Side-chain swaps in a nanobody against YdgT

A tyrosine near the end of a helix is the landmark of this site on YdgT, a transcription modulator from Atlantibacter. Past it, a short loop carrying an aspartate leads into another helix with both nonpolar and charged side chains. All the structures and effects described here are predictions from a model, and none has been checked by experiment.

The target sequence: MTVQDYLFKFRKINSLESLEKLFDHLNYSLDESEEIINMYRAADHRRAELVSGGRLFDLGQVPKTVWRFVQ

The starting nanobody: QVQLVESGGALVQPGGSLRLSCAASGFTVRTNNMRWYRQAPGKEREWVAGIGSYGSDTKYEDSVKGRFTISRDDARNTVYLQMNSLKPEDTAVYYCAKYGTPPGGGPKAYWGQGTQVTVSS

Here is the predicted structure of the unmutated complex.
Amino acid sequence: MTVQDYLFKFRKINSLESLEKLFDHLNYSLDESEEIINMYRAADHRRAELVSGGRLFDLGQVPKTVWRFVQ
Amino acid sequence: QVQLVESGGALVQPGGSLRLSCAASGFTVRTNNMRWYRQAPGKEREWVAGIGSYGSDTKYEDSVKGRFTISRDDARNTVYLQMNSLKPEDTAVYYCAKYGTPPGGGPKAYWGQGTQVTVSS
Repeated sequence: MTVQDYLFKFRKINSLESLEKLFDHLNYSLDESEEIINMYRAADHRRAELVSGGRLFDLGQVPKTVWRFVQ
Repeated sequence: QVQLVESGGALVQPGGSLRLSCAASGFTVRTNNMRWYRQAPGKEREWVAGIGSYGSDTKYEDSVKGRFTISRDDARNTVYLQMNSLKPEDTAVYYCAKYGTPPGGGPKAYWGQGTQVTVSS
């Protein structure tokens, strides 16, 4: 699955709590490095959207200032 | 800073046993999914075993099930791989790994330097 494919999965979720549950499930389930990295990228992107009041951003378009609130 | 240091690799005969260690610093093993990978000469790195955050579930690649056991010691911040009934095809450099996103960067795998396991007559 691509980063965009995982992002579509995460976009069905509208709270950080529910996002982290799905992330933990996927993190445990995935073994292949490329899949894990793609999933992490999508999860980080969705975290950024949720801390921005649910605003949607295209991949690569999250403002630098938003990333301060994700980690 | 995140560091992972593998040790315990050695030359052993077929049927032998080894215990690998992965000492971690800069993060807490208990709250992370920890994984072992291996890379044989001329091959891509492949997943071997994993242990879930908070220590509940373990998983194994089919060829090592019943022979290898992943575990951890949260007090020592260390992950182990007990390898029994070793076979020549287990010969590889073994790496422990975690995934994470460093500040200001994209997600990546964190690896140690690896430890060489050689199974040969």

Numbering runs sequentially along each chain, with no antibody scheme. At the start, the binder's N33 and R35 in CDR1 meet the target around N27, while D57 and K59 in CDR2 lie against the landmark tyrosine, Y28. Framework residues Y37 and W47 contact target D31. From CDR3, Y99, T101 and P107 cover the target helix between S33 and D44. Each mutant is built from the current lead, the best design so far, and compared with it. Swaps are always in the binder.

The first mutant combines Y99→R with G100→S, and it is expected to hurt badly. Y99 hydrogen-bonds to target S33 and rests against S33, I36, I37 and Y40, whereas G100 only grazes Y40. The mutant has no reliable placement on the target. Arginine probably suits this largely nonpolar patch poorly, though the two swaps cannot be separated here.

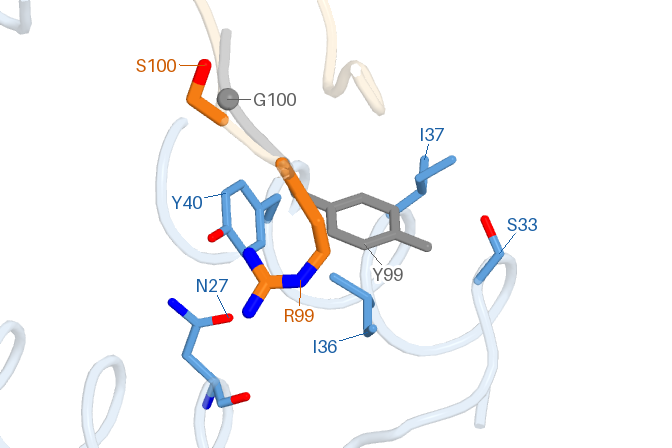
Y99→R and G100→S overlaid on the lead's pose, with old side chains gray, new ones orange, and target N27, S33, I36, I37 and Y40 blue. Here and below, any dashes link polar atoms that lie close in one sampled model; the text follows the consensus of the predictions, so the two can differ.

N33→L, in CDR1, is predicted to hurt a great deal. The asparagine sits against target N27 and hydrogen-bonds to its backbone, and with leucine no convincing complex emerges. Leucine cannot make that bond, but its bulkier, forked end may also simply fit the space badly.

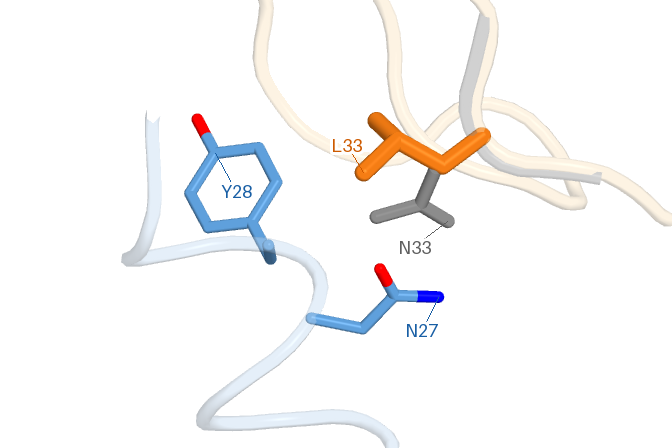
N33→L overlaid on the lead's pose, beside target N27 and Y28.

G52→R, in CDR2, is expected to help, and this mutant becomes the current lead. Glycine hardly reaches target Y28, while arginine lies against it. Covering more of the tyrosine likely explains the gain, which comes even though binder R35 loses a hydrogen bond to target N27.

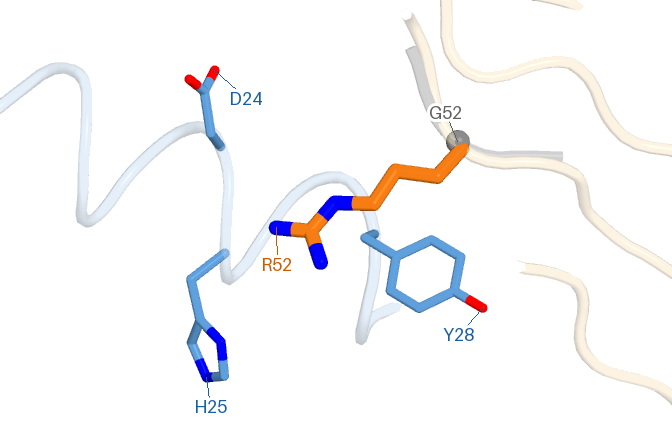
G52→R with target D24, H25 and Y28.

With R52→K, the prediction is essentially unchanged, so arginine stays. Lysine leans on target Y28 as arginine does, which suggests that the contact does not need arginine's flat guanidinium group.

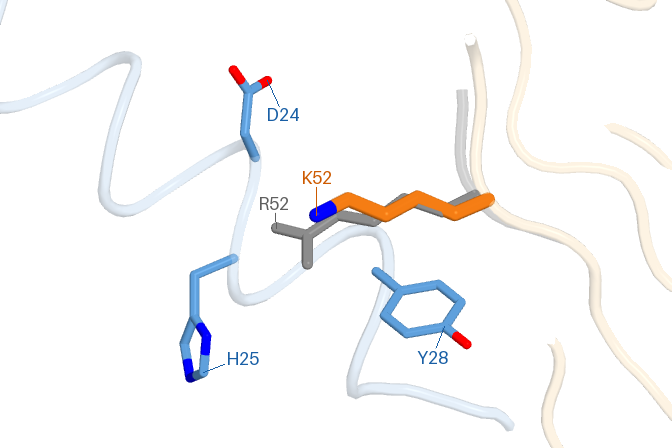
R52→K near target D24, H25 and Y28.

Pairing K59→T with Y99→W is expected to hurt severely. In the current lead, K59 hydrogen-bonds to the backbone of target Y28 and S29, lies along Y28 and forms a salt bridge with D31. The mutant cannot be placed with confidence. Threonine may be too short for that job, and tryptophan may crowd the helix where Y99 sits, so either could be responsible.

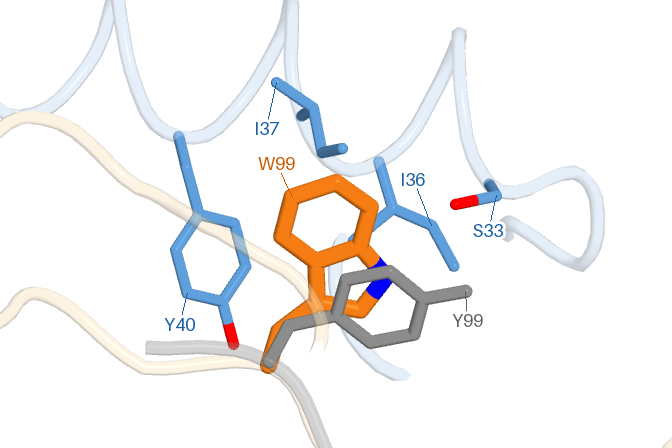
Y99→W overlaid on the lead's pose, with target S33, I36, I37 and Y40.

K59→E comes next, and the model expects it to hurt greatly. No dependable pose remains to inspect. The swap would put a negative charge where lysine pairs with the negative D31 of the target, so repulsion plausibly adds to the loss of lysine's hydrogen bonds.

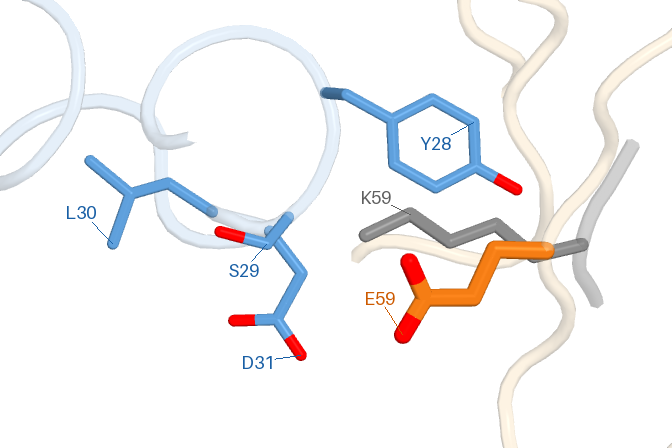
K59→E with target Y28, S29, L30 and D31.

At the same position, K59→M is predicted to hurt heavily, leaving the binding mode uncertain. Methionine is long and flexible like lysine, but it has no charge and its side chain donates no hydrogen bonds. Avoiding repulsion is apparently not enough, and the target's backbone and D31 seem to call for a positive tip.

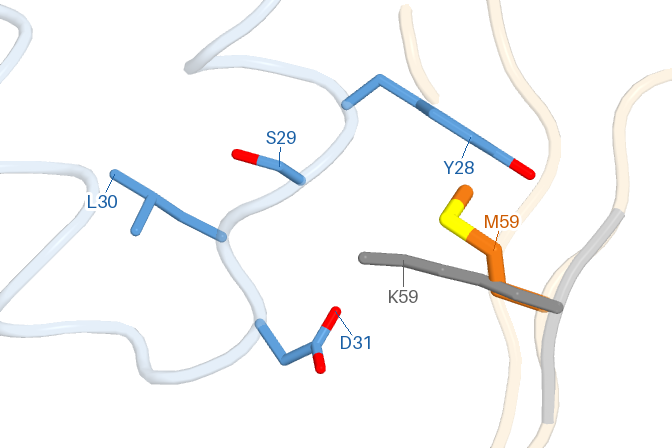
K59→M overlaid on the lead's pose, among target Y28, S29, L30 and D31.

The double mutant N33→W with R35→L is expected to hurt sharply. N33 and R35 both hydrogen-bond to the backbone of target N27, and R35 also bonds to the L30 backbone and touches I36. No trustworthy arrangement replaces these contacts. Crowding at 33, lost bonds at 35 or both could account for it.

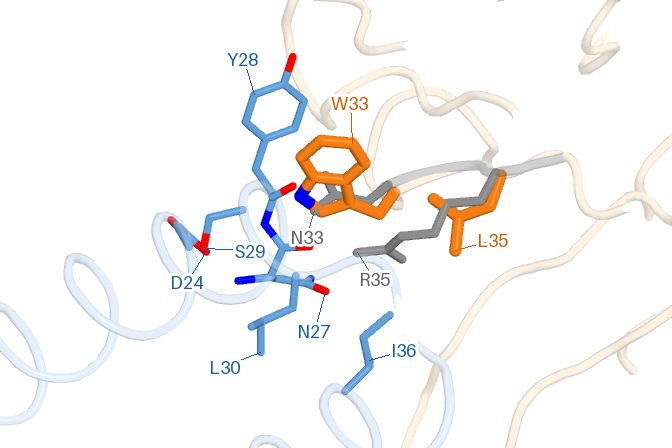
N33→W and R35→L overlaid on the lead's pose, with target residues including N27, Y28, L30 and I36.

R52→Q makes little predicted difference, and the current lead keeps arginine. Glutamine still rests on target Y28, and the backbone of binder D57 gains a hydrogen bond to that tyrosine. Since a neutral residue does about as well as arginine, reach probably matters more than charge at 52.

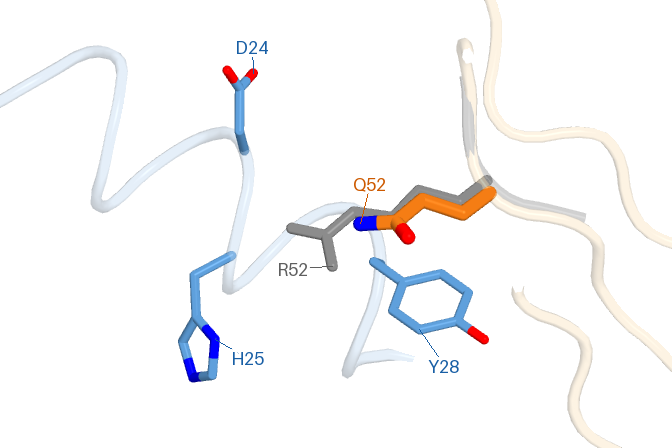
R52→Q beside target D24, H25 and Y28.

Y99→R, now on its own, is expected to hurt badly. The ring's contacts with target S33, I36, I37 and Y40 give way to a poorly defined complex. This swap therefore needs no help from G100→S to do damage, probably because a flexible, charged chain is a poor substitute for a ring against isoleucines.

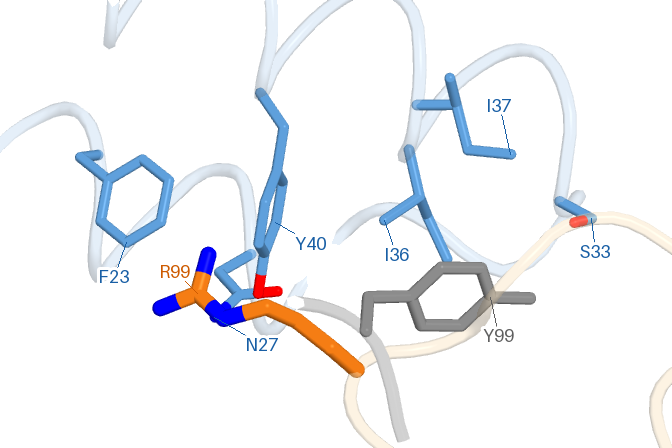
Y99→R overlaid on the lead's pose, with target residues including S33, I36, I37 and Y40.

For R35→H, the prediction is that it hurts a lot. Arginine reaches the backbone of target N27 and L30, while the histidine mutant finds no clear position. Histidine can form hydrogen bonds, but it is likely too short to bridge those points.

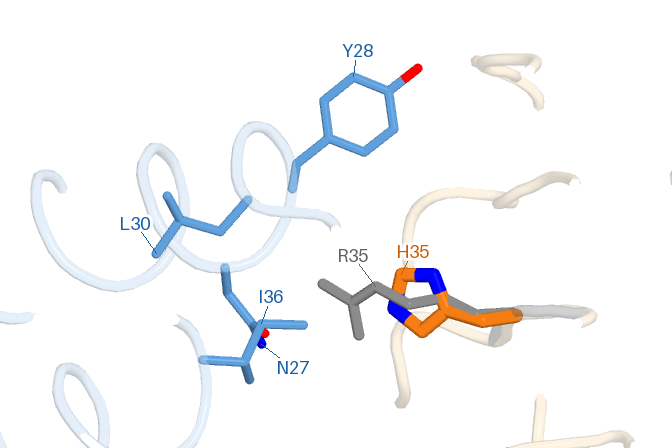
R35→H overlaid on the lead's pose, near target N27, Y28, L30 and I36.

Y99→F is expected to help, and it joins R52 in the current lead. Phenylalanine gives up the hydrogen bond to target S33 but stays against S33, I36, I37 and Y40, and binder W111 now touches S33 too. The ring seems to be the useful part. A hydroxyl must shed water to enter an interface, and its bond here may not repay that cost.

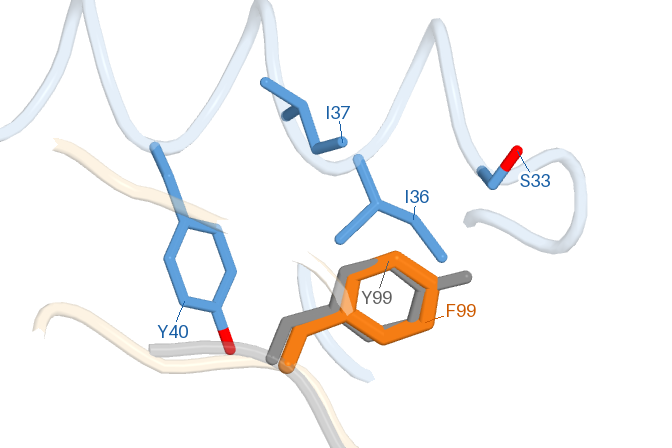
Y99→F against target S33, I36, I37 and Y40.

Back in CDR2, D57→I is predicted to hurt, so aspartate stays. Both residues contact target Y28, but in the mutant binder N33 no longer nestles against target N27. A greasier neighbor for Y28 is thus no automatic gain, though the contacts do not clearly explain the decline.

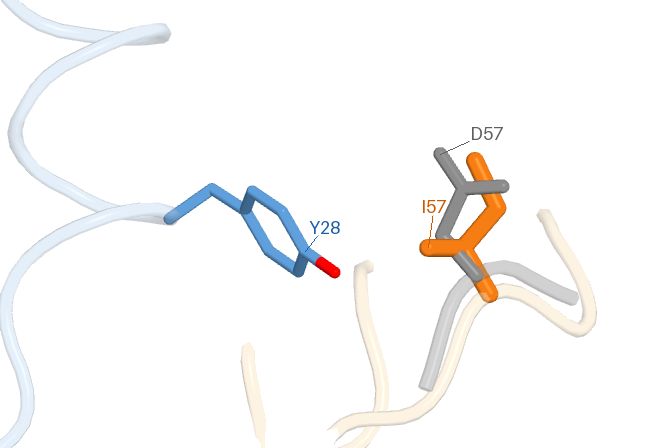
D57→I next to target Y28.

Together, D57→L and P107→M are expected to hurt severely. D57 touches target Y28 and P107 sits against Y40 and R41, but the mutant's placement is too uncertain to read. Losing proline might loosen CDR3, although the swap at 57 could also contribute.

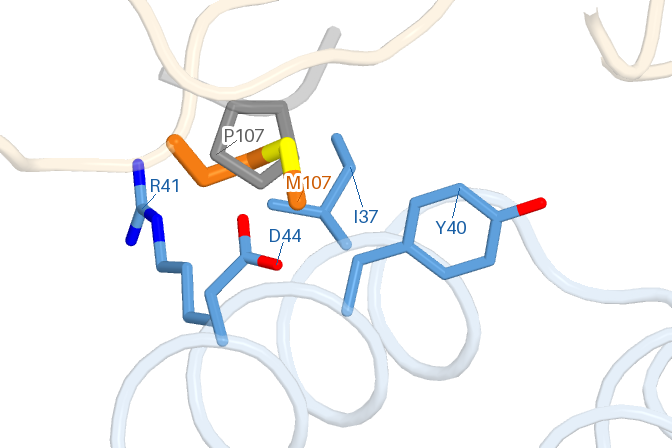
P107→M with target I37, Y40, R41 and D44.

R35→L alone is predicted to hurt greatly, with no credible pose. Leucine might preserve a nonpolar contact with target I36, but its side chain offers nothing to the backbone of N27 and L30. Taken with the histidine result, this suggests that 35 needs both length and hydrogen-bond donors.

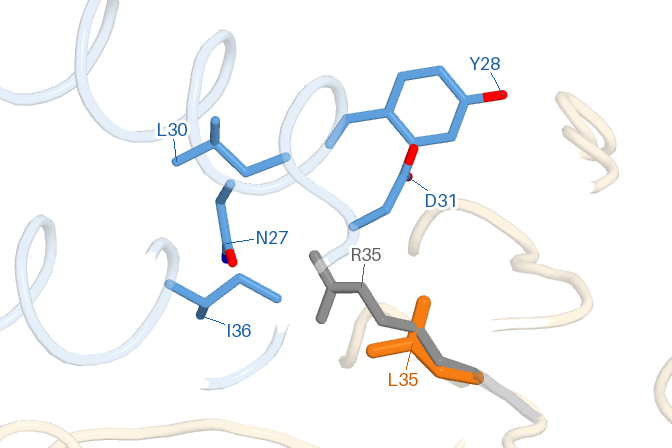
R35→L overlaid on the lead's pose, with target N27, Y28, L30, D31 and I36.

Combining N33→V with G106→E is expected to help, and both pass into the current lead. Valine loses the bond to the backbone of target N27 but touches both N27 and Y28. Glutamate forms a salt bridge with target R41, where glycine has no lasting contact. Binder R35 also regains its bond to N27, while W111 leaves target S33. Neither swap can take sole credit, but the N33 hydrogen bond is dispensable in this setting, which hints that leucine's trouble there is one of size or shape.

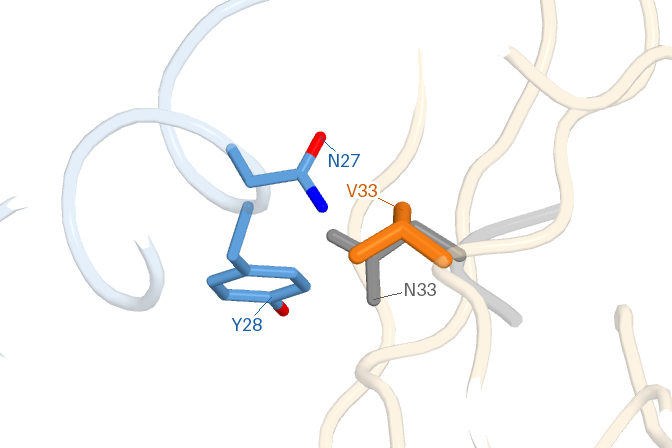
N33→V beside target N27 and Y28.

K59→R is expected to be about neutral, and lysine is retained. Arginine keeps the backbone bonds to target Y28 and S29, the contact with Y28 and the D31 salt bridge, and it also leans on S29. This supports the idea that 59 needs a long, positive hydrogen-bond donor.

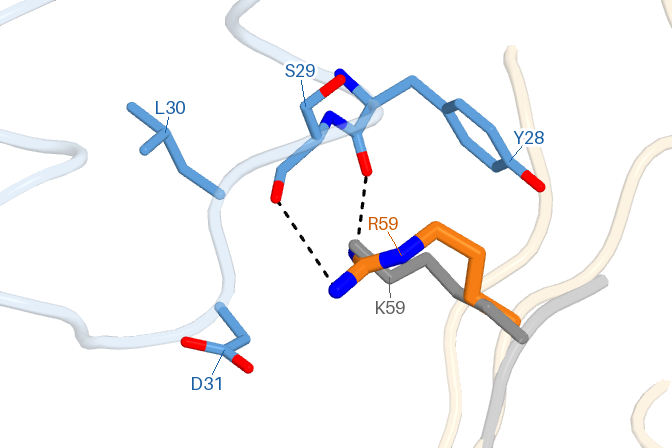
K59→R with target Y28, S29, L30 and D31.

A mutant carrying R52→G and K108→Y is predicted to hurt heavily. Glycine gives up most of the contact with target Y28. Tyrosine at 108 only brushes target I37, as lysine does, and binder P107 gains a contact with I37. Uncovering Y28 fits the earlier results at 52, but it may not explain so large a drop, and the share due to K108→Y is unknown.

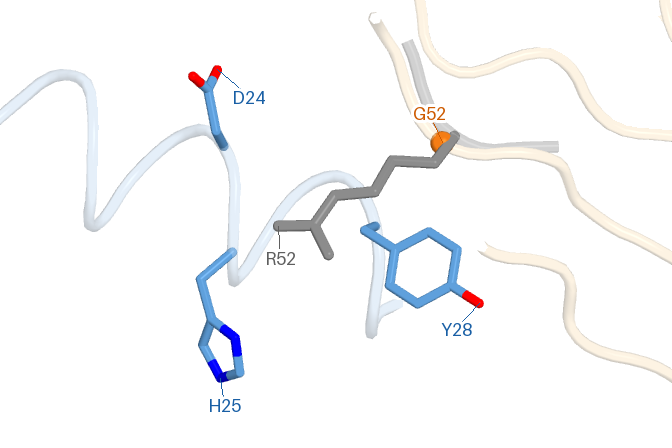
R52→G near target D24, H25 and Y28.

The best design overall carries N33→V, G52→R, Y99→F and G106→E. It is predicted to be far better than the start, and its interface is modelled with confidence.

Its sequence: QVQLVESGGALVQPGGSLRLSCAASGFTVRTNVMRWYRQAPGKEREWVAGIRSYGSDTKYEDSVKGRFTISRDDARNTVYLQMNSLKPEDTAVYYCAKFGTPPGGEPKAYWGQGTQVTVSS

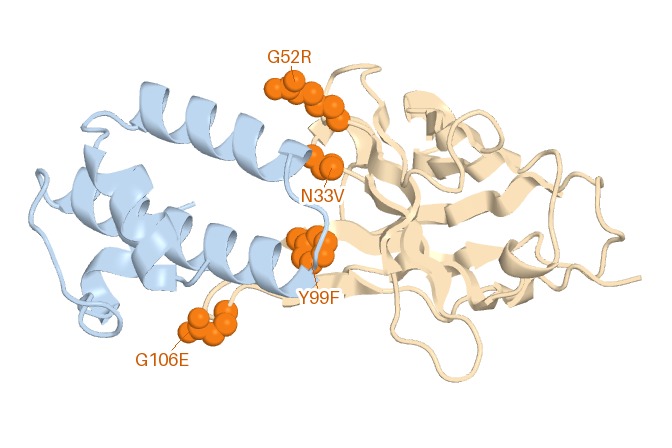
The whole final complex, with the target pale blue, the binder pale orange and the side chains that differ from the start as orange spheres.

For this face of YdgT, the predictions favor long, positive side chains reaching the end of the Y28 helix and the loop beyond it. That means arginine at binder position 35, bonding to the backbone of target N27 and L30, and lysine or arginine at 59, bonding to the backbone of Y28 and S29 and pairing with D31. They also favor covering target Y28 from position 52, where arginine, lysine and glutamine serve about equally, and keeping aspartate at 57.

Along the next helix, the preferred residue at binder position 99 is phenylalanine, ahead of tyrosine, lying against target I36, I37 and Y40. Binder P107 stays beside Y40 and R41, and T101 bonds to D44. A compact valine at 33 and a glutamate at 106 facing target R41 are favored as a pair. The predictions argue against neutral or acidic replacements at 59, shorter side chains at 35, arginine at 99, leucine at 33, isoleucine at 57 and a bare glycine at 52.